Engineer: The target is ribonuclease Z from Aquirufa, and the site is a mostly helical surface with an adjoining loop.

Target sequence: MDKTAYQSIDHYIESQDVDKHDRLQVIRKIMQQLIPESVEVISYHMPAFKWKGKIVAYFGAFKDHISLFPHASCIEAFQDQSKNYVMSKGTIQFPMNKELPQGLIREMIQFRIQEMELQIKMKKSK

Starting nanobody: EVQLVESGGGVVQPGGSLRLSCAASGFTLSRYVMYWYRQAAGIERELIASIYPVGKTLYADSVKGRFTISRDNSENTMYLQMNSLRAEDTGLYYCVKMPQYIGGRPIGDDVWGQGTLVTVSS

Backbone model:
């Protein structure tokens, strides 16, 4: 796929097929509600939210689904709760023929917030 | 009021085992991130194990493979099983409750127990 230089999340969403707009906006609103101090960015040609200098998650539209990229650690933690979705190491797909699982998405983003706080508390290096 | 009470500390020889308990009251333990800190004399405190509401656990490299964090939600209690203990595991062990984050901001501070002493000596 051609890599488009999107200017903002608004620009990204408007550039996608119309049937994807509402679901993208729902995910964006969940992120805004959970981390209002975060910054909207475009990274790797996709919407992302940055909080405390680090990416919380990316999300984007694909032909038949919306994907969330909440890091591999989150995917691993939610394997049991996400059995009905296609997953890979750092990705979960939400097909267009099912309702968007807003509750699950909220829990995954909350996990990422908690994980980022704990990483600060744990001594990884100097 | 929110309270955390640790127990199970004691004196043990190297290679031995201990099981620490953290009894929680005033909140539902499984709804919060819970963790164990330890502090040896003259050393900065170390976060050694954590458990998320979803059940995911994390460990510091210093204890990975030897310590296991767990919880019993029906008893509102968290545990730390410590195996293959070493002299450097000696210290005061605290259970800690992470505050809830609403709107990206913590509601309150971490809540700490009073600690339980673990001494590993021959």
């Amino acid at each position: 796929m051609d890599k488009t230089a999107y200017q903002s999340i608004d620009h990204y969403i408007e550039s996608q097929d119309v049937d994807k707009h509402d679901r993208l906006q729902v995910i964006r609103k969940i992120m805004q509600q959970l981390i209002p101090e975060s910054v909207e960015v475009i990274s790797y040609h996709m919407p992302a939210f940055k909080w405390k200098g680090k990416i919380v998650a990316y999300f984007g539209a694909f032909k038949d689904h919306i994907s969330l990229f909440p890091h591999a650690s989150c995917i691993e933690a939610f394997q049991d709760q996400s059995k009905n979705y296609v997953m890979s190491k750092g990705t979960i797909q939400f097909p267009m023929n099912k309702e968007l699982p807003q509750g699950l998405i909220r829990e995954m983003i909350q996990f990422r917030i908690q994980e980022m706080e704990l990483q600060i508390k744990m001594k990884k290096s100097k | 009021e929110v309270q955390l009470v640790e127990s199970g500390g004691g004196v043990v020889q190297p290679g031995g085992s201990l099981r620490l308990s953290c009894a929680a009251s005033g909140f539902t333990l499984s709804r919060y991130v819970m963790y164990w800190y330890r502090q040896a004399a003259g050393i900065e405190r170390e976060l050694i194990a954590s458990i998320y509401p979803v059940g995911k656990t994390l460990y510091a490299d210093s204890v990975k493979g030897r310590f296991t964090i767990s919880r019993d939600n029906s008893e509102n209690t968290m545990y730390l099983q410590m195996n293959s203990l070493r002299a450097e595991d000696t210290g005061l062990y605290y259970c800690v409750k992470m505050p809830q984050y609403i709107g990206g901001r913590p509601i309150g501070d971490d809540v700490w127990g009073q600690g339980t002493l673990v001494t590993v000596s021959s």

Analyst: Every structure and binding effect here comes from computation, not measurement. Numbering runs sequentially along each chain, with no antibody scheme.

Engineer: I only have budget for mutants that improve binding. Does Y52K, in CDR2, qualify?

Analyst: It doesn't; predicted binding falls sharply. The binder's Tyr52 lies against the target's Phe111, Gln114, Glu115 and Leu118. The mutant has no reliable pose, perhaps because lysine cannot replace that broad ring.

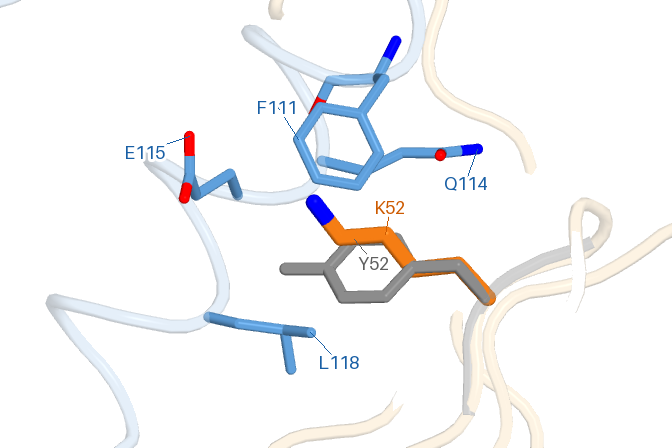
Y52K overlaid on the earlier pose, with the old side chain gray, the new orange, and target Phe111, Gln114, Glu115 and Leu118 blue. These views use one predicted model apiece and draw its polar contacts as dashes; the text counts only contacts that most of the models share.

Engineer: Is Y101V with D110R, both in CDR3, an upgrade or a downgrade?

Analyst: A large predicted downgrade. Tyr101 touches target Ile113 and hydrogen-bonds to Glu117, while the binder's Asp110 forms a salt bridge with target Lys121. The mutant cannot be placed confidently. Arginine might repel that lysine, but neither mutation is isolated.

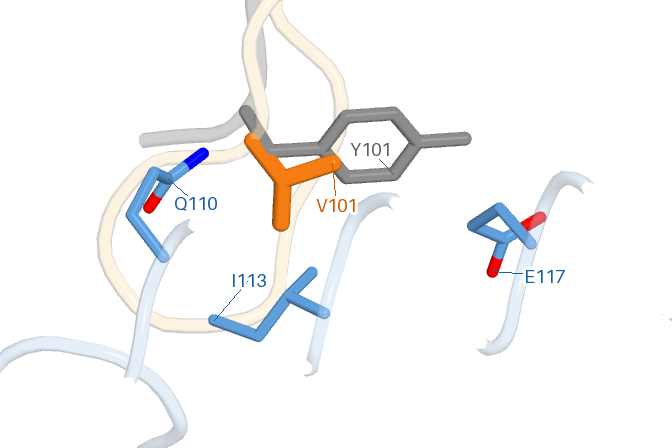
Y101V overlaid on the earlier pose, beside target Gln110, Ile113 and Glu117.

Engineer: Characterise the effect of K56Y, in CDR2.

Analyst: Strongly favourable: modelled binding improves, making this the current lead. Tyrosine keeps the lysine's contacts with target Ala77 and Phe111 and adds packing and a hydrogen bond with Glu76. Its ring and hydroxyl plausibly suit a nonpolar patch with an acidic edge. Framework Tyr37 also gains contact with target Ser125.

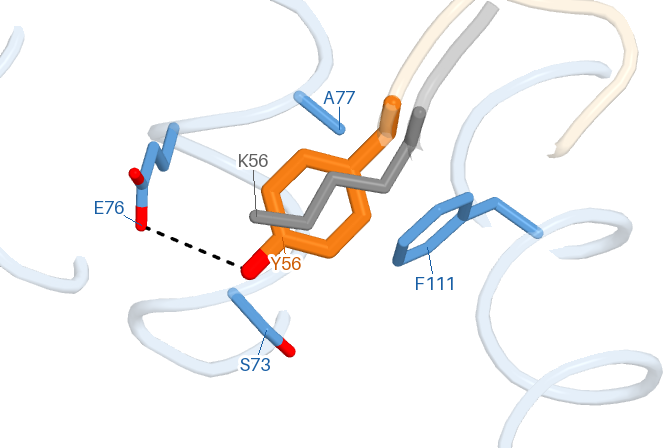
K56Y beside target Ser73, Glu76, Ala77 and Phe111.

Engineer: Is the binder worse than the current lead after Y35W and G104Y?

Analyst: Yes, it is predicted to bind far worse. Tyr35, in CDR1, rests on target Leu118, and Gly104, in CDR3, hydrogen-bonds backbone to backbone with target Leu34. Either larger residue might crowd the interface, but no dependable pose shows this.

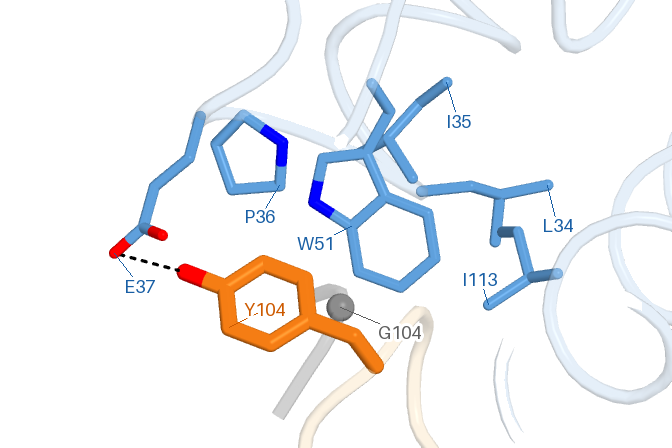
G104Y beside the target's Leu34 to Glu37 stretch, Trp51 and Ile113.

Engineer: What verdict would you give G104P?

Analyst: Unfavourable; computed binding drops steeply. Proline touches target Ile35, Pro36 and Trp51, but the bond to Leu34 disappears, and the binder's Tyr37 and Met98 lose contacts. Proline's rigidity and missing amide hydrogen probably prevent the backbone pairing.

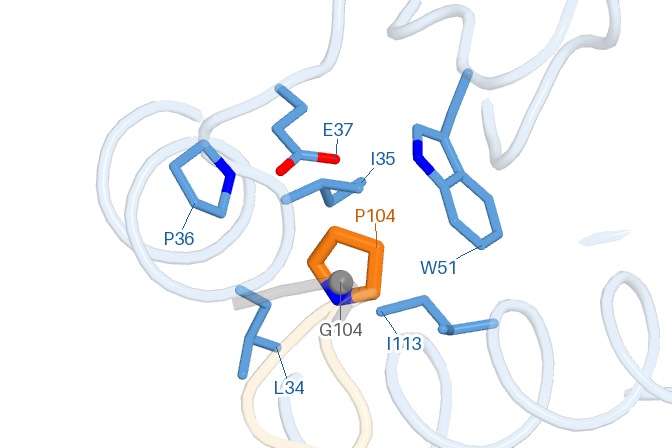
G104P beside target Leu34, Ile35, Pro36 and Trp51.

Engineer: Does Y56R earn a place in my budget?

Analyst: It doesn't; expected binding is much weaker. Arginine replaces tyrosine's hydrogen bond to target Glu76 with a salt bridge and touches Ser73, Ala77 and Phe111. Since lysine also trails tyrosine, the ring seems to matter more than a complementary charge.

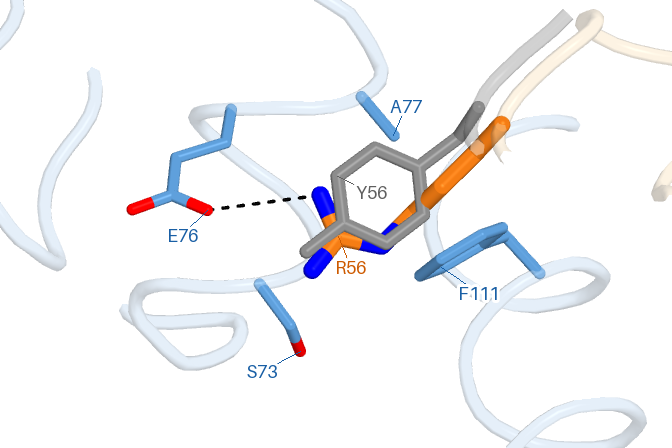
Y56R beside target Ser73, Glu76, Ala77 and Phe111.

Engineer: Is Y101I an upgrade or a downgrade?

Analyst: A predicted upgrade, so it joins K56Y in the current lead. Isoleucine retains the backbone hydrogen bond to target Gln110 and the packing against Ile113 and Glu117, and also reaches Gln114. A compact nonpolar side chain may fit this helix more snugly.

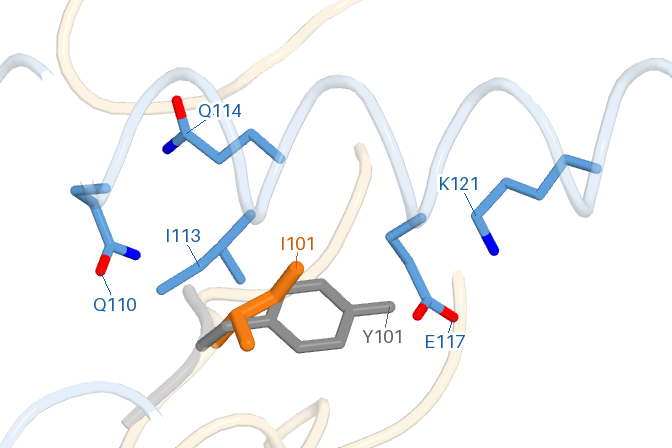
Y101I beside target Gln110, Ile113, Gln114 and Glu117.

Engineer: How would you characterise I101N?

Analyst: Very unfavourable: modelled binding suffers. Asparagine still touches target Ile113 and hydrogen-bonds to Glu117, but loses the Gln110 bond and the Gln114 contact. The new polar bond apparently cannot repay those losses.

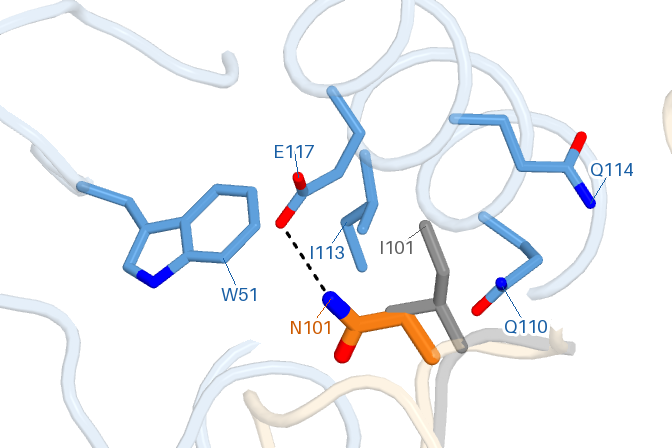
I101N beside target Gln110, Ile113, Gln114 and Glu117.

Engineer: Do Y56I and D110E together make a worse binder than the current lead?

Analyst: Yes, far worse by prediction. Binder Tyr56 covers target Glu76, Ala77 and Phe111, and binder Asp110 pairs with target Lys121. The mutant's placement is uncertain, so the missing ring, the longer acid or both could be responsible.

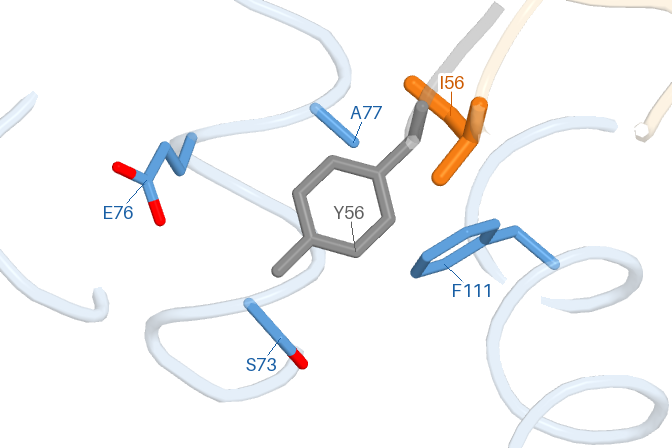
Y56I beside target Ser73, Glu76, Ala77 and Phe111.

Engineer: Your verdict on R105I with D110N, both in CDR3?

Analyst: Unfavourable; computed binding goes far down. Arg105's salt bridge to target Glu37 and Asp110's to target Lys121 both vanish. Isoleucine finds no lasting partner, asparagine only grazes the lysine, and binder Tyr35, Glu44 and Met98 lose contacts. The charge pairs probably matter, though their separate worth is unknown.

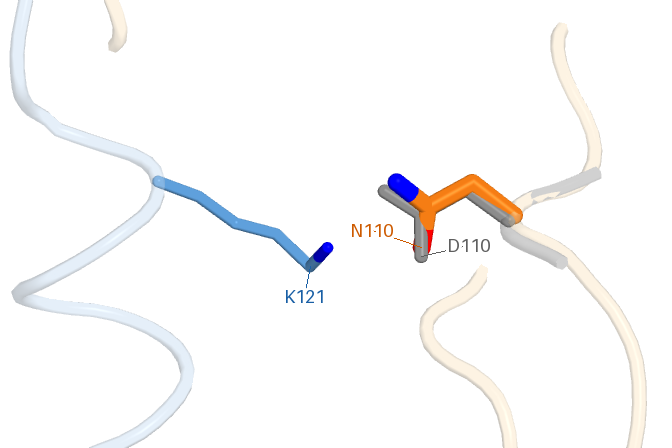
D110N beside target Lys121.

Engineer: Does V54Y in CDR2, with P106L in CDR3, qualify as an improvement?

Analyst: It doesn't; predicted binding is much poorer. Tyrosine touches target Phe78 and Phe111 as valine does, and leucine settles against target Glu117, which proline only brushes. Binder Glu44 loses touch with target Lys126, but the contacts don't explain so large a drop.

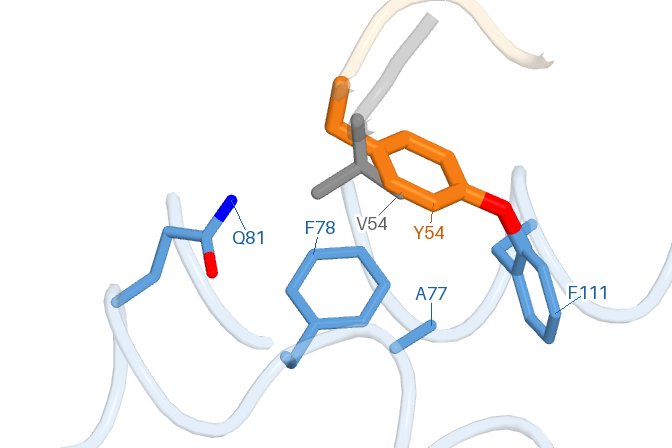
V54Y beside target Ala77, Phe78, Gln81 and Phe111.

Engineer: Y56A with P106H: upgrade or downgrade?

Analyst: A steep downgrade in modelled binding. Alanine keeps target Ala77 but loses Glu76 and Phe111, while histidine gains packing and a hydrogen bond with target Glu117. Losing the ring is a plausible cause, though replacing the proline could also disturb CDR3.

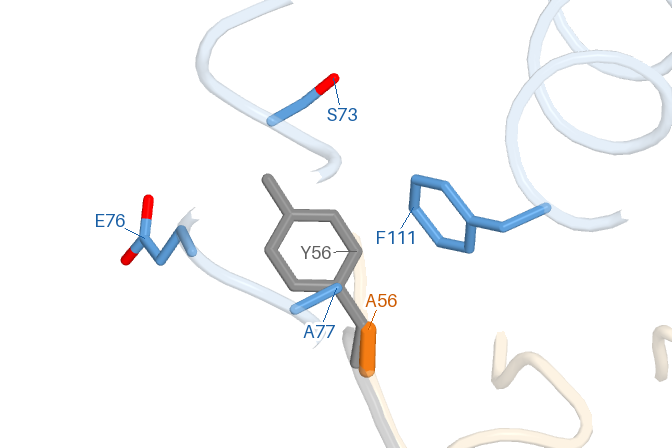
Y56A beside target Ser73, Glu76, Ala77 and Phe111.

Engineer: Characterise S50G in CDR2 together with G103R in CDR3.

Analyst: Favourable: expected binding improves, and both enter the current lead. Position 50 gives up a faint contact with target Leu118. Arg103 rests on target Pro36, where glycine only skims Gln33, Leu34 and Pro36. Binder Pro53 now meets target Gln114, and binder Tyr56 reaches target Ser73 and regains its Glu76 hydrogen bond. Neither mutation can take the credit alone.

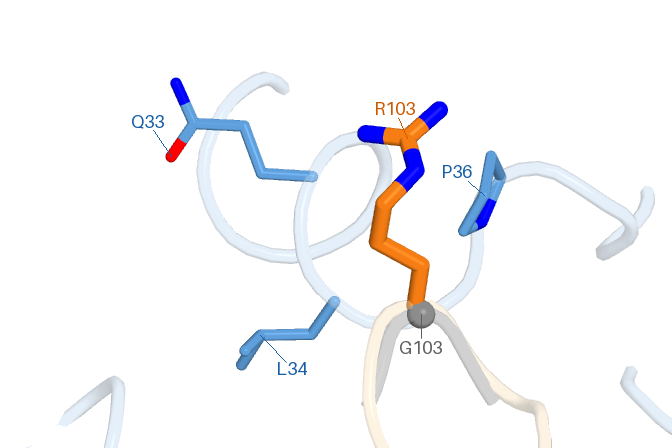
G103R beside target Gln33, Leu34 and Pro36.

Engineer: Is the V54T mutant worse than the current lead?

Analyst: Yes, it is predicted to bind worse. Valine touches target Ala77, Phe78 and Phe111, while threonine keeps only Phe78. Their shapes are similar, so the hydroxyl probably suits this nonpolar patch poorly.

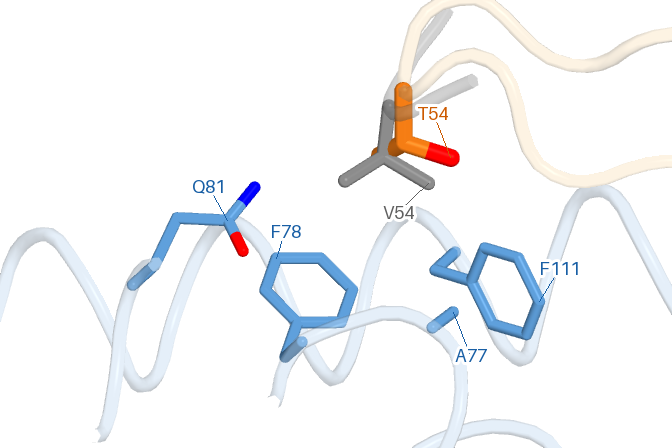
V54T beside target Ala77, Phe78, Gln81 and Phe111.

Engineer: What is the verdict on Y52D with G104W?

Analyst: Unfavourable; computed binding falls heavily, with no trustworthy pose. Aspartate removes the ring lying on target Phe111 and Leu118 and may repel Glu115. Tryptophan may obstruct the backbone pairing with target Leu34. Their effects cannot be separated.

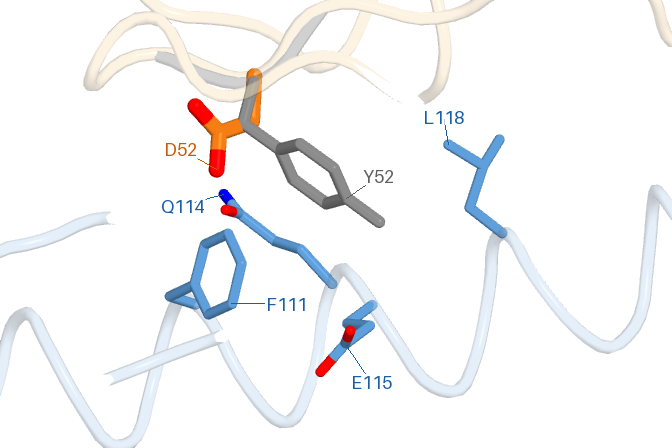
Y52D overlaid on the earlier pose, beside target Phe111, Gln114, Glu115 and Leu118.

Engineer: Is Y56W with G104Y worth my budget?

Analyst: No; predicted binding goes far down. Tryptophan still covers target Glu76, Ala77 and Phe111, but loses Ser73 and the Glu76 hydrogen bond. The new tyrosine meets target Trp51 instead of bonding to Leu34, and binder Arg105 loses its salt bridge. Harm at 104 would fit the proline result, though both mutations may contribute.

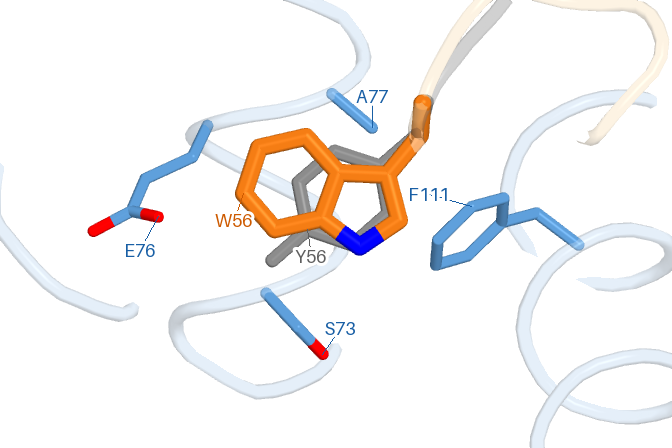
Y56W beside target Ser73, Glu76, Ala77 and Phe111.

Engineer: Is Y52F with I101L an upgrade or a downgrade?

Analyst: Neither; it is a predicted sideways move, and the current lead stays. Phenylalanine keeps tyrosine's contacts, suggesting the hydroxyl is dispensable. Leucine keeps isoleucine's and adds target Gln114, which isoleucine no longer reaches in this lead. Meanwhile, binder Pro53 loses its contact and binder Tyr56 its hydrogen bond.

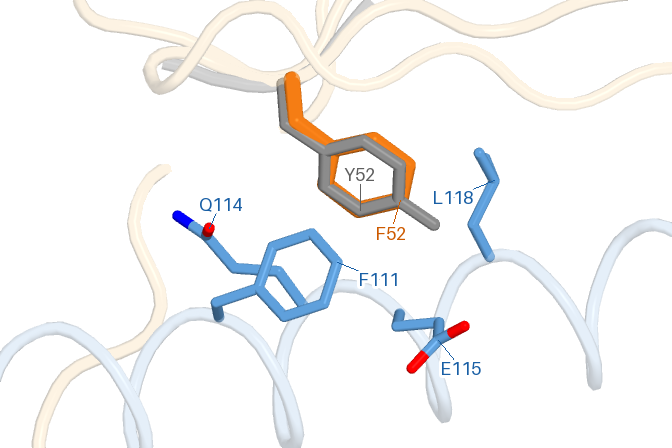
Y52F beside target Phe111, Gln114, Glu115 and Leu118.

Engineer: Which design comes out best overall?

Analyst: The one carrying S50G, K56Y, Y101I and G103R. It is predicted to bind far better than the start, with a confidently modelled interface.

Its sequence: EVQLVESGGGVVQPGGSLRLSCAASGFTLSRYVMYWYRQAAGIERELIAGIYPVGYTLYADSVKGRFTISRDNSENTMYLQMNSLRAEDTGLYYCVKMPQIIRGRPIGDDVWGQGTLVTVSS

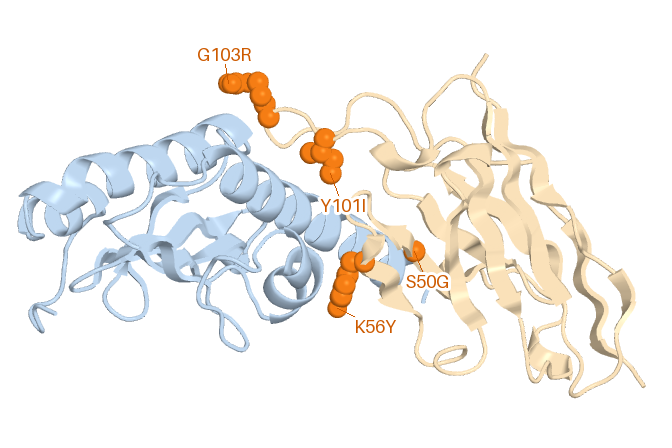
The final complex, with the target pale blue, the binder pale orange and side chains that differ from the start as orange spheres.

Engineer: What does this target want from a binder?

Analyst: In CDR2, the predictions favour an aromatic ring at 52 against target Phe111 and Leu118, a small nonpolar valine at 54 beside target Phe78, and tyrosine at 56 reaching target Glu76. In CDR3, they favour isoleucine, or perhaps leucine, at 101 against target Ile113, and glycine at 104 for backbone pairing with target Leu34. Binder Arg105 and Asp110 supply the charges opposite target Glu37 and Lys121, and the binder's Gly50 and Arg103 are supported as a pair.

They argue against charge at 52, lysine or arginine at 56, small polar groups at 54 or 101, proline and probably bulky rings at 104, and removing both salt bridges. A new polar contact is unlikely to pay when it costs a well-fitted nonpolar surface.